Designing an antibody Fv against UPF0235 protein HCH_06357

The target was UPF0235 protein HCH_06357 from Hahella: MSDPAASRCVSLQDEQTLILQCHLQPGAKKDEIVGTHGDALKIKISAPPIDGRANQQLVRFLAKLCRVKQQDVQILAGESSRQKRIRVQNLTDIPKLLKPYI

The starting Fv, with each chain numbered sequentially, was: VH: EVQLVQSGAEVKKPGASVKVSCKASGYDATKLYLHWVRQAPGQGLEWIGGISAKFDLTFYRRKFQGRVTMTADTSTSTVYMELSSLRSEDTAVYYCARLGSTTTGLDYWGQGTLVTVSS VL: DVQVTQSPSSLSASVGDRVTITCRSSESFLFSDGDNYLSWYLHKPGKAPQLLIYEVSKLESGVPDRFSGSGSGTDFTLTISSLQPEDFATYYCQQNYNNVSTFGQGTKVEIK

Every structure and binding outcome described here came from computational prediction, and none was measured.

Step 1. Aspartate went in place of heavy-chain Lys31, which lay against target Glu15, and tyrosine in place of light-chain Asn98, which touched target Arg8 and hydrogen-bonded to its backbone. The design ranked far lower than the starting baseline, and the model could not place it reliably. Repulsion between the aspartate and target Glu15 was a plausible cause, though the substitutions were not separated.

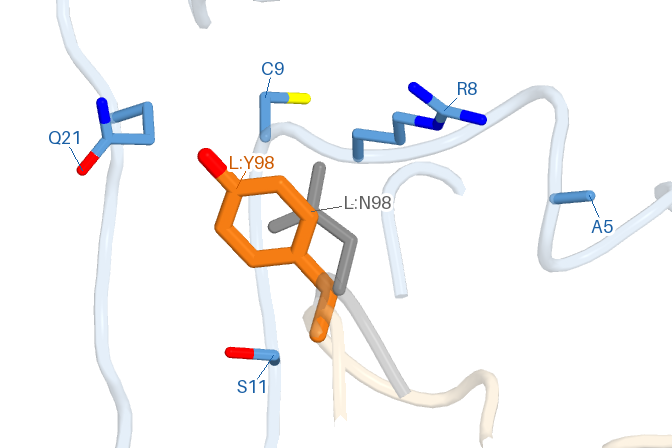
Tyrosine in place of light-chain Asn98, with the old side chain gray, the new one orange, and target Ala5, Arg8, Cys9, Ser11 and Gln21 blue. Here and below, any dashes link polar atoms that lie close in one sampled model; the description keeps to bonds found in a majority of the models.

Step 2. Asparagine took the place of light-chain Lys58, which had no consistent target contact, and serine that of light-chain Asn99, which touched target Ser11 and hydrogen-bonded to the backbone of target Val10 and Leu12. Predicted affinity decreased, and the baseline was kept. No dependable binding geometry emerged, so contacts could not explain the decline.

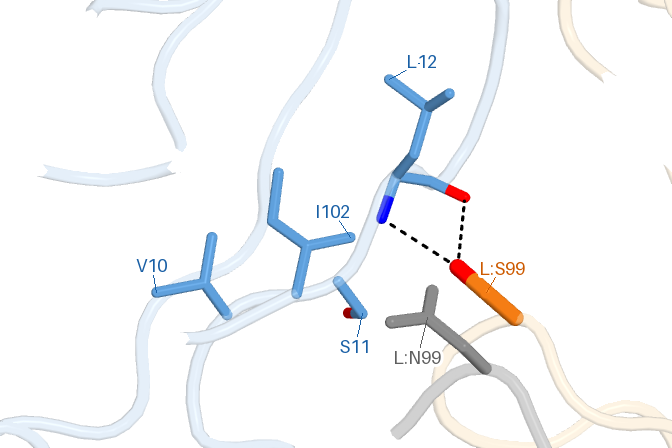
Serine in place of light-chain Asn99, with target Val10, Ser11, Leu12 and Ile102.

Step 3. Serine in place of light-chain Asn99, the partner of target residues 10 to 12, was now paired with phenylalanine in place of light-chain Leu38, which had no regular partner. The ranking was essentially unchanged, and neither substitution was retained. The serine preserved the bond to the target Leu12 backbone, while heavy-chain Ser101 reached target Glu15. In this combination, the smaller polar side chain appeared adequate.

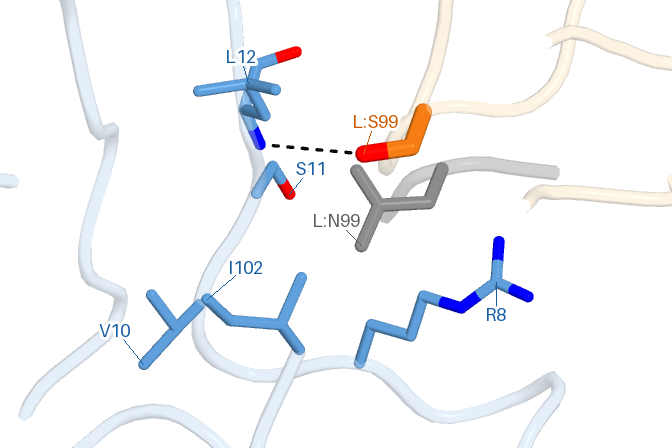
Serine in place of light-chain Asn99, with target Arg8, Val10, Ser11, Leu12 and Ile102.

Step 4. This step put asparagine in place of heavy-chain Tyr27, which made no lasting contact, and aspartate in place of heavy-chain Tyr33, which rested on target Leu12 and Asp14. By the model, the design was much less likely to bind, and it was dropped. Its position on the target was uncertain, but a carboxylate near target Asp14 and Glu15 may have been repelled.

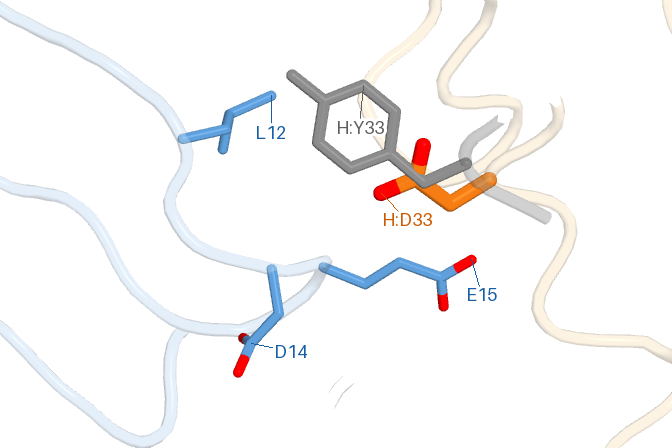
Aspartate in place of heavy-chain Tyr33, with target Leu12, Asp14 and Glu15.

Step 5. Leucine was tried in place of heavy-chain Tyr33, the ring against target Leu12 and Asp14, along with proline in place of heavy-chain Gly100, which lacked a stable contact. The design ranked far higher and became the baseline. The leucine met target Glu15, and the proline grazed target Asp14. Heavy-chain Lys31 lost contact with target Glu15, but heavy-chain Ser52 gained a hydrogen bond to it, and heavy-chain Thr102 settled against target Gln13 with a backbone-to-backbone hydrogen bond. The leucine may have made room while the proline stiffened CDR-H3, but the gain belonged to the pair.

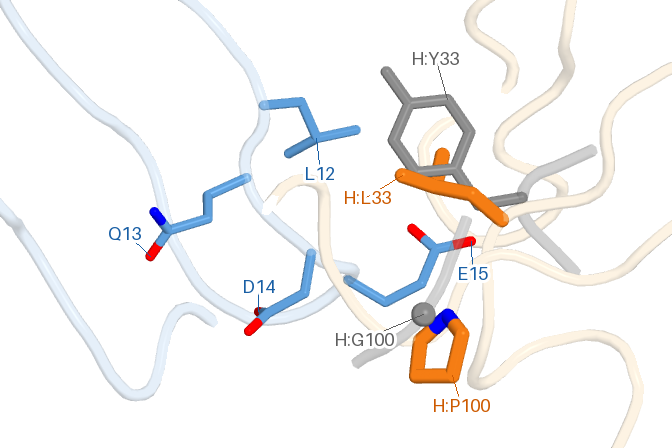
Leucine and proline in place of heavy-chain Tyr33 and Gly100, with target Leu12, Gln13, Asp14 and Glu15.

Step 6. Glycine went in place of heavy-chain Ser52, which hydrogen-bonded to target Glu15, and tyrosine in place of light-chain Asn98, which leaned on target Arg8. The predicted effect was roughly neutral, so the baseline stood. The tyrosine still touched target Arg8. The glycine only brushed target Glu15, but the backbones of heavy-chain Ala53 and Lys54 now bonded to that glutamate, perhaps offsetting the missing hydroxyl and other contacts lost in CDR-H2.

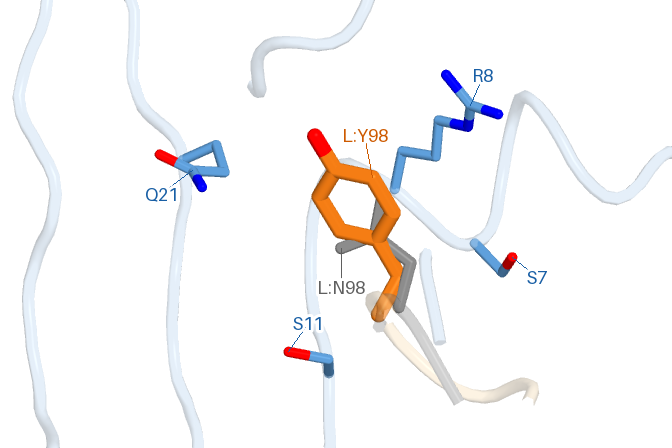
Tyrosine in place of light-chain Asn98, with target Ser7, Arg8, Ser11 and Gln21.

Step 7. Tyrosine returned in place of heavy-chain Leu33, with glutamine in place of heavy-chain Lys54. Both old residues touched target Glu15, and the lysine hydrogen-bonded to the backbone of target Glu15 and Leu91. The design ranked worse and was set aside. The tyrosine contacted target Leu12 and Glu15, but the glutamine merely skimmed target Glu15 and Thr92. Losing the lysine's bridge between two target loops probably mattered, although the restored ring could have contributed.

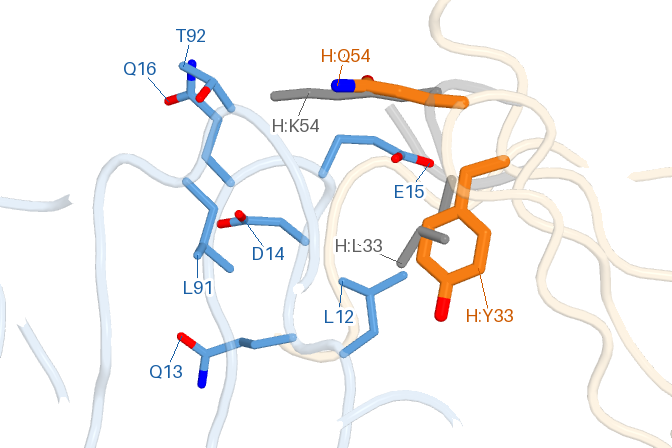
Tyrosine and glutamine in place of heavy-chain Leu33 and Lys54, with target Leu12 through Gln16, Leu91 and Thr92.

Step 8. The substitutions were lysine in place of heavy-chain Thr104, which had no persistent contact, and arginine in place of light-chain Asn98, which lay against target Arg8. Predicted affinity increased, and both entered the baseline. The lysine found no regular partner. The arginine touched target Arg8 and Ser11, hydrogen-bonded to the former's backbone, and formed a salt bridge with target Asp39. Its reach and charge offered the likelier explanation, though its effect was not isolated.

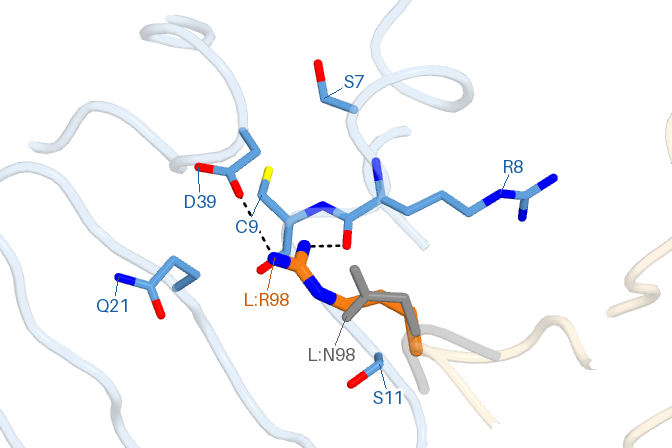
Arginine in place of light-chain Asn98, with target Ser7, Arg8, Cys9, Ser11, Gln21 and Asp39.

Step 9. Serine was put in place of heavy-chain Lys54, the bridge between target Glu15 and Leu91, and phenylalanine in place of light-chain Ser32, which had no consistent contact. The predicted effect was negative, leaving the baseline as it was. The new serine hydrogen-bonded only to target Glu15, and the phenylalanine scarcely reached target Gln21 and Arg85. Serine was presumably too short to span the loops, and a new salt bridge between heavy-chain Arg62 and target Asp3 apparently did not compensate.

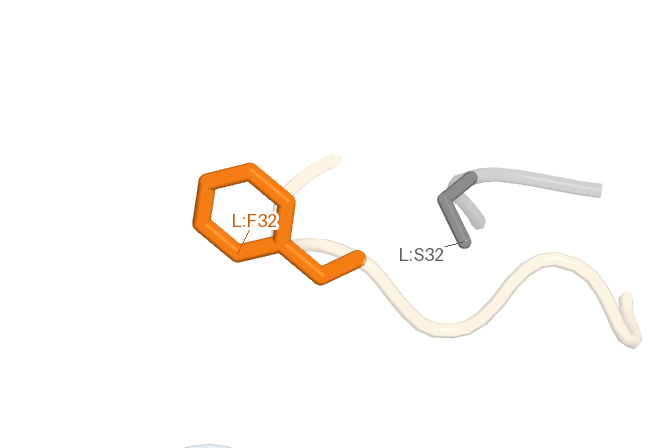
Phenylalanine in place of light-chain Ser32, with the old binder overlaid on the new pose and no target residue near enough to draw.

Step 10. Aspartate went in place of light-chain Tyr37, by then without a stable contact, and asparagine in place of light-chain Arg98, which engaged target Arg8, Ser11 and Asp39. The design ranked about level with the baseline, which was retained. The asparagine kept the target Arg8 backbone bond and Ser11 contact, but not the salt bridge. This cast doubt on that bridge's importance, unless the aspartate masked its loss.

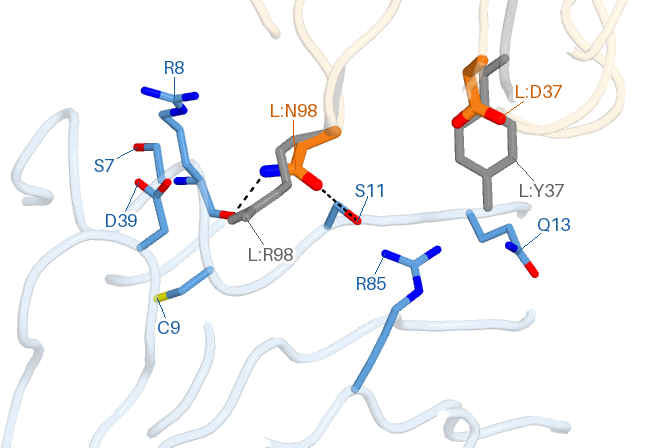
Asparagine and aspartate in place of light-chain Arg98 and Tyr37, with target residues including Arg8, Ser11, Gln13, Asp39 and Arg85.

Step 11. Threonine took the place of heavy-chain Ser101, which hydrogen-bonded to the target Gln13 backbone, and aspartate that of light-chain Asn99, which touched target Leu12 and bonded to its backbone. Predicted affinity decreased sharply, and both were discarded. The threonine kept its bond, although heavy-chain Thr103 lost contact with target Gln13. The aspartate left target Leu12 and only grazed target Arg8. Unlike an amide, a carboxylate cannot donate a hydrogen bond to a backbone carbonyl, which may explain part of the loss.

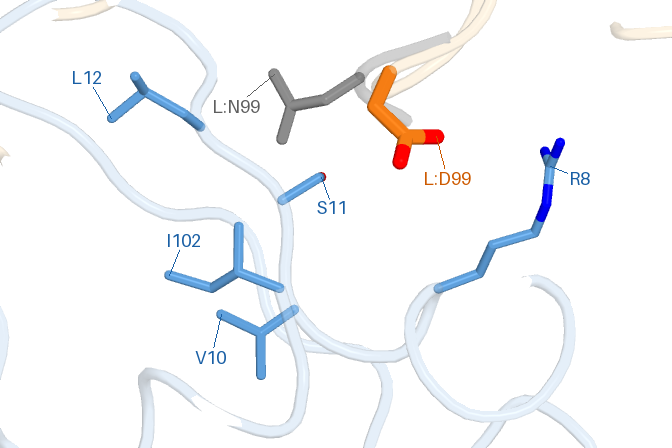
Aspartate in place of light-chain Asn99, with target Arg8, Val10, Ser11, Leu12 and Ile102.

Step 12. Lysine was tried in place of light-chain Phe31, which rested on target Arg85, and histidine in place of light-chain Asn99, the partner of target Leu12. The model found this design less likely to bind, so the baseline held. The histidine maintained the backbone bond and touched target Ser11 and Ile102, whereas the lysine made no lasting contact. An aromatic face probably suited the target arginine better than another positive charge, though histidine's bulk could also have cost something.

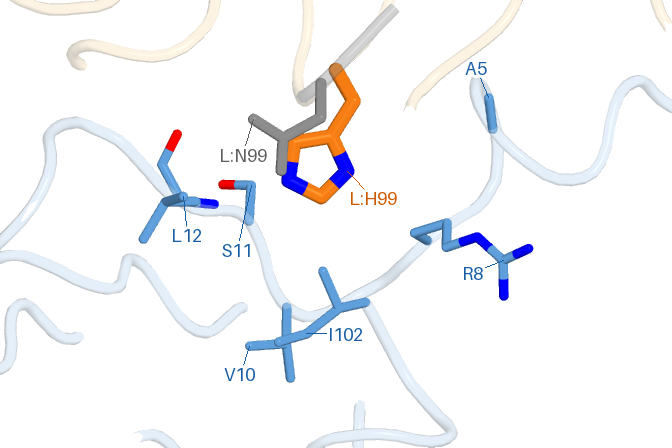
Histidine in place of light-chain Asn99, with target Ala5, Arg8, Val10, Ser11, Leu12 and Ile102.

Step 13. This step put valine in place of heavy-chain Lys54, which linked target Glu15 and Leu91, and tyrosine in place of heavy-chain Thr102, which paired with target Gln13. It ranked far worse and was not carried forward. The tyrosine kept the backbone pairing and added contact with target Leu12. The valine touched target Glu15 without hydrogen bonding, and light-chain Arg98 lost its bond to target Arg8. The missing lysine bonds were again a likely cause, possibly compounded by the larger ring shifting the fit.

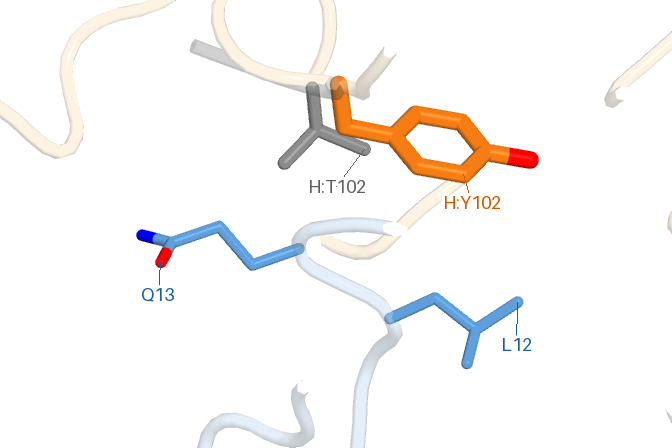
Tyrosine in place of heavy-chain Thr102, with target Leu12 and Gln13.

Step 14. Asparagine went in place of light-chain Arg98, which contacted target Arg8, Ser11 and Asp39, and serine in place of light-chain Asn99, which held target Leu12. The pair ranked lower, and the baseline remained. Both backbone hydrogen bonds survived, but the salt bridge and the packing against target Leu12 did not. Each substitution had been tolerated in another pairing, so small losses may have added up here.

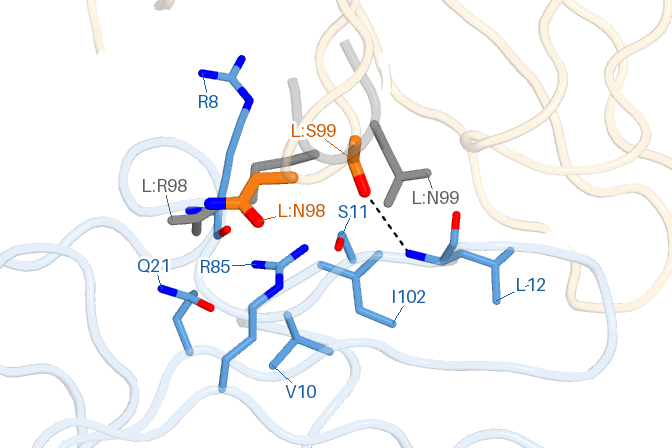
Asparagine and serine in place of light-chain Arg98 and Asn99, with target residues including Arg8, Val10, Ser11 and Leu12.

Step 15. Alanine took the place of heavy-chain Thr30, which just brushed target Glu15, and glycine that of heavy-chain Ser101, which bonded to the target Gln13 backbone. The predicted effect was strongly negative, and neither was kept. The alanine had no regular contact, the glycine only skimmed target Asp14, and heavy-chain Thr102 and Thr103 no longer rested against target Gln13. Removing the serine hydroxyl and adding flexibility may have loosened CDR-H3.

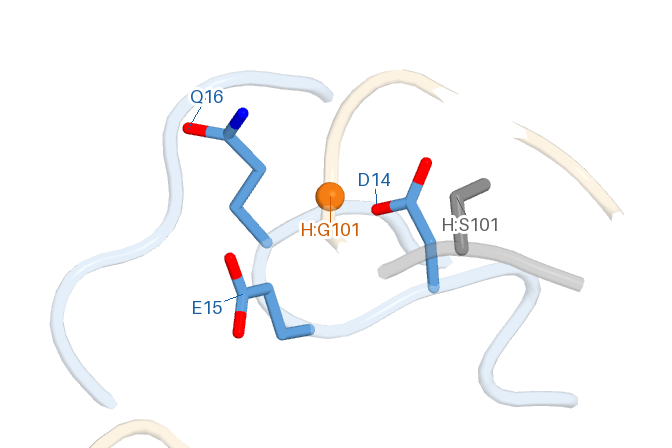
Glycine in place of heavy-chain Ser101, with the old binder overlaid on the new pose beside target Asp14, Glu15 and Gln16.

The best design came from step 8 and carried heavy-chain Leu33, Pro100 and Lys104 with light-chain Arg98. It ranked far higher than the start, and its interface was predicted with moderate confidence.

Its sequence was: VH: EVQLVQSGAEVKKPGASVKVSCKASGYDATKLLLHWVRQAPGQGLEWIGGISAKFDLTFYRRKFQGRVTMTADTSTSTVYMELSSLRSEDTAVYYCARLPSTTKGLDYWGQGTLVTVSS VL: DVQVTQSPSSLSASVGDRVTITCRSSESFLFSDGDNYLSWYLHKPGKAPQLLIYEVSKLESGVPDRFSGSGSGTDFTLTISSLQPEDFATYYCQQNYRNVSTFGQGTKVEIK

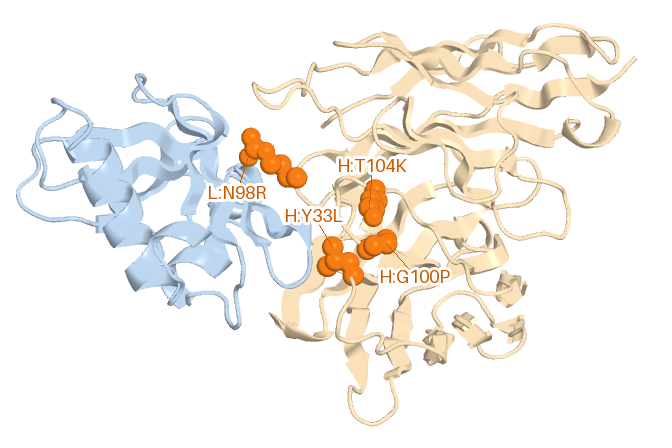
The final complex, with the target pale blue, the binder pale orange, and side chains that differ from the start as orange spheres.

Overall, the predictions favored a binder that hydrogen-bonded to the target backbone between Arg8 and Glu15. That meant a long, positive donor at heavy-chain position 54 to bridge target Glu15 and Leu91, and small hydroxyl-bearing residues at heavy-chain positions 101 to 103 along target Gln13. In the light chain, it meant a neutral donor at position 99, preferably asparagine, facing target Leu12. Light-chain position 98 was more tolerant, with arginine a tentative preference. The large gain came from heavy-chain Leu33 and Pro100 together, perhaps by shaping their neighbors, since neither made a firm contact in the final model.

Nonpolar side chains completed the modelled interface. Light-chain Phe31 lay on target Arg85, heavy-chain Phe55 on a patch including target Leu12 and Ile94, and heavy-chain Leu57 and Phe59 on target Ile102, although those three heavy-chain positions were never varied. With the caveat that all substitutions came in pairs, the predictions disfavored aspartate at heavy-chain positions 31 and 33 or light-chain position 99, lysine at light-chain position 31, glycine at heavy-chain position 101, and every replacement tried for heavy-chain Lys54.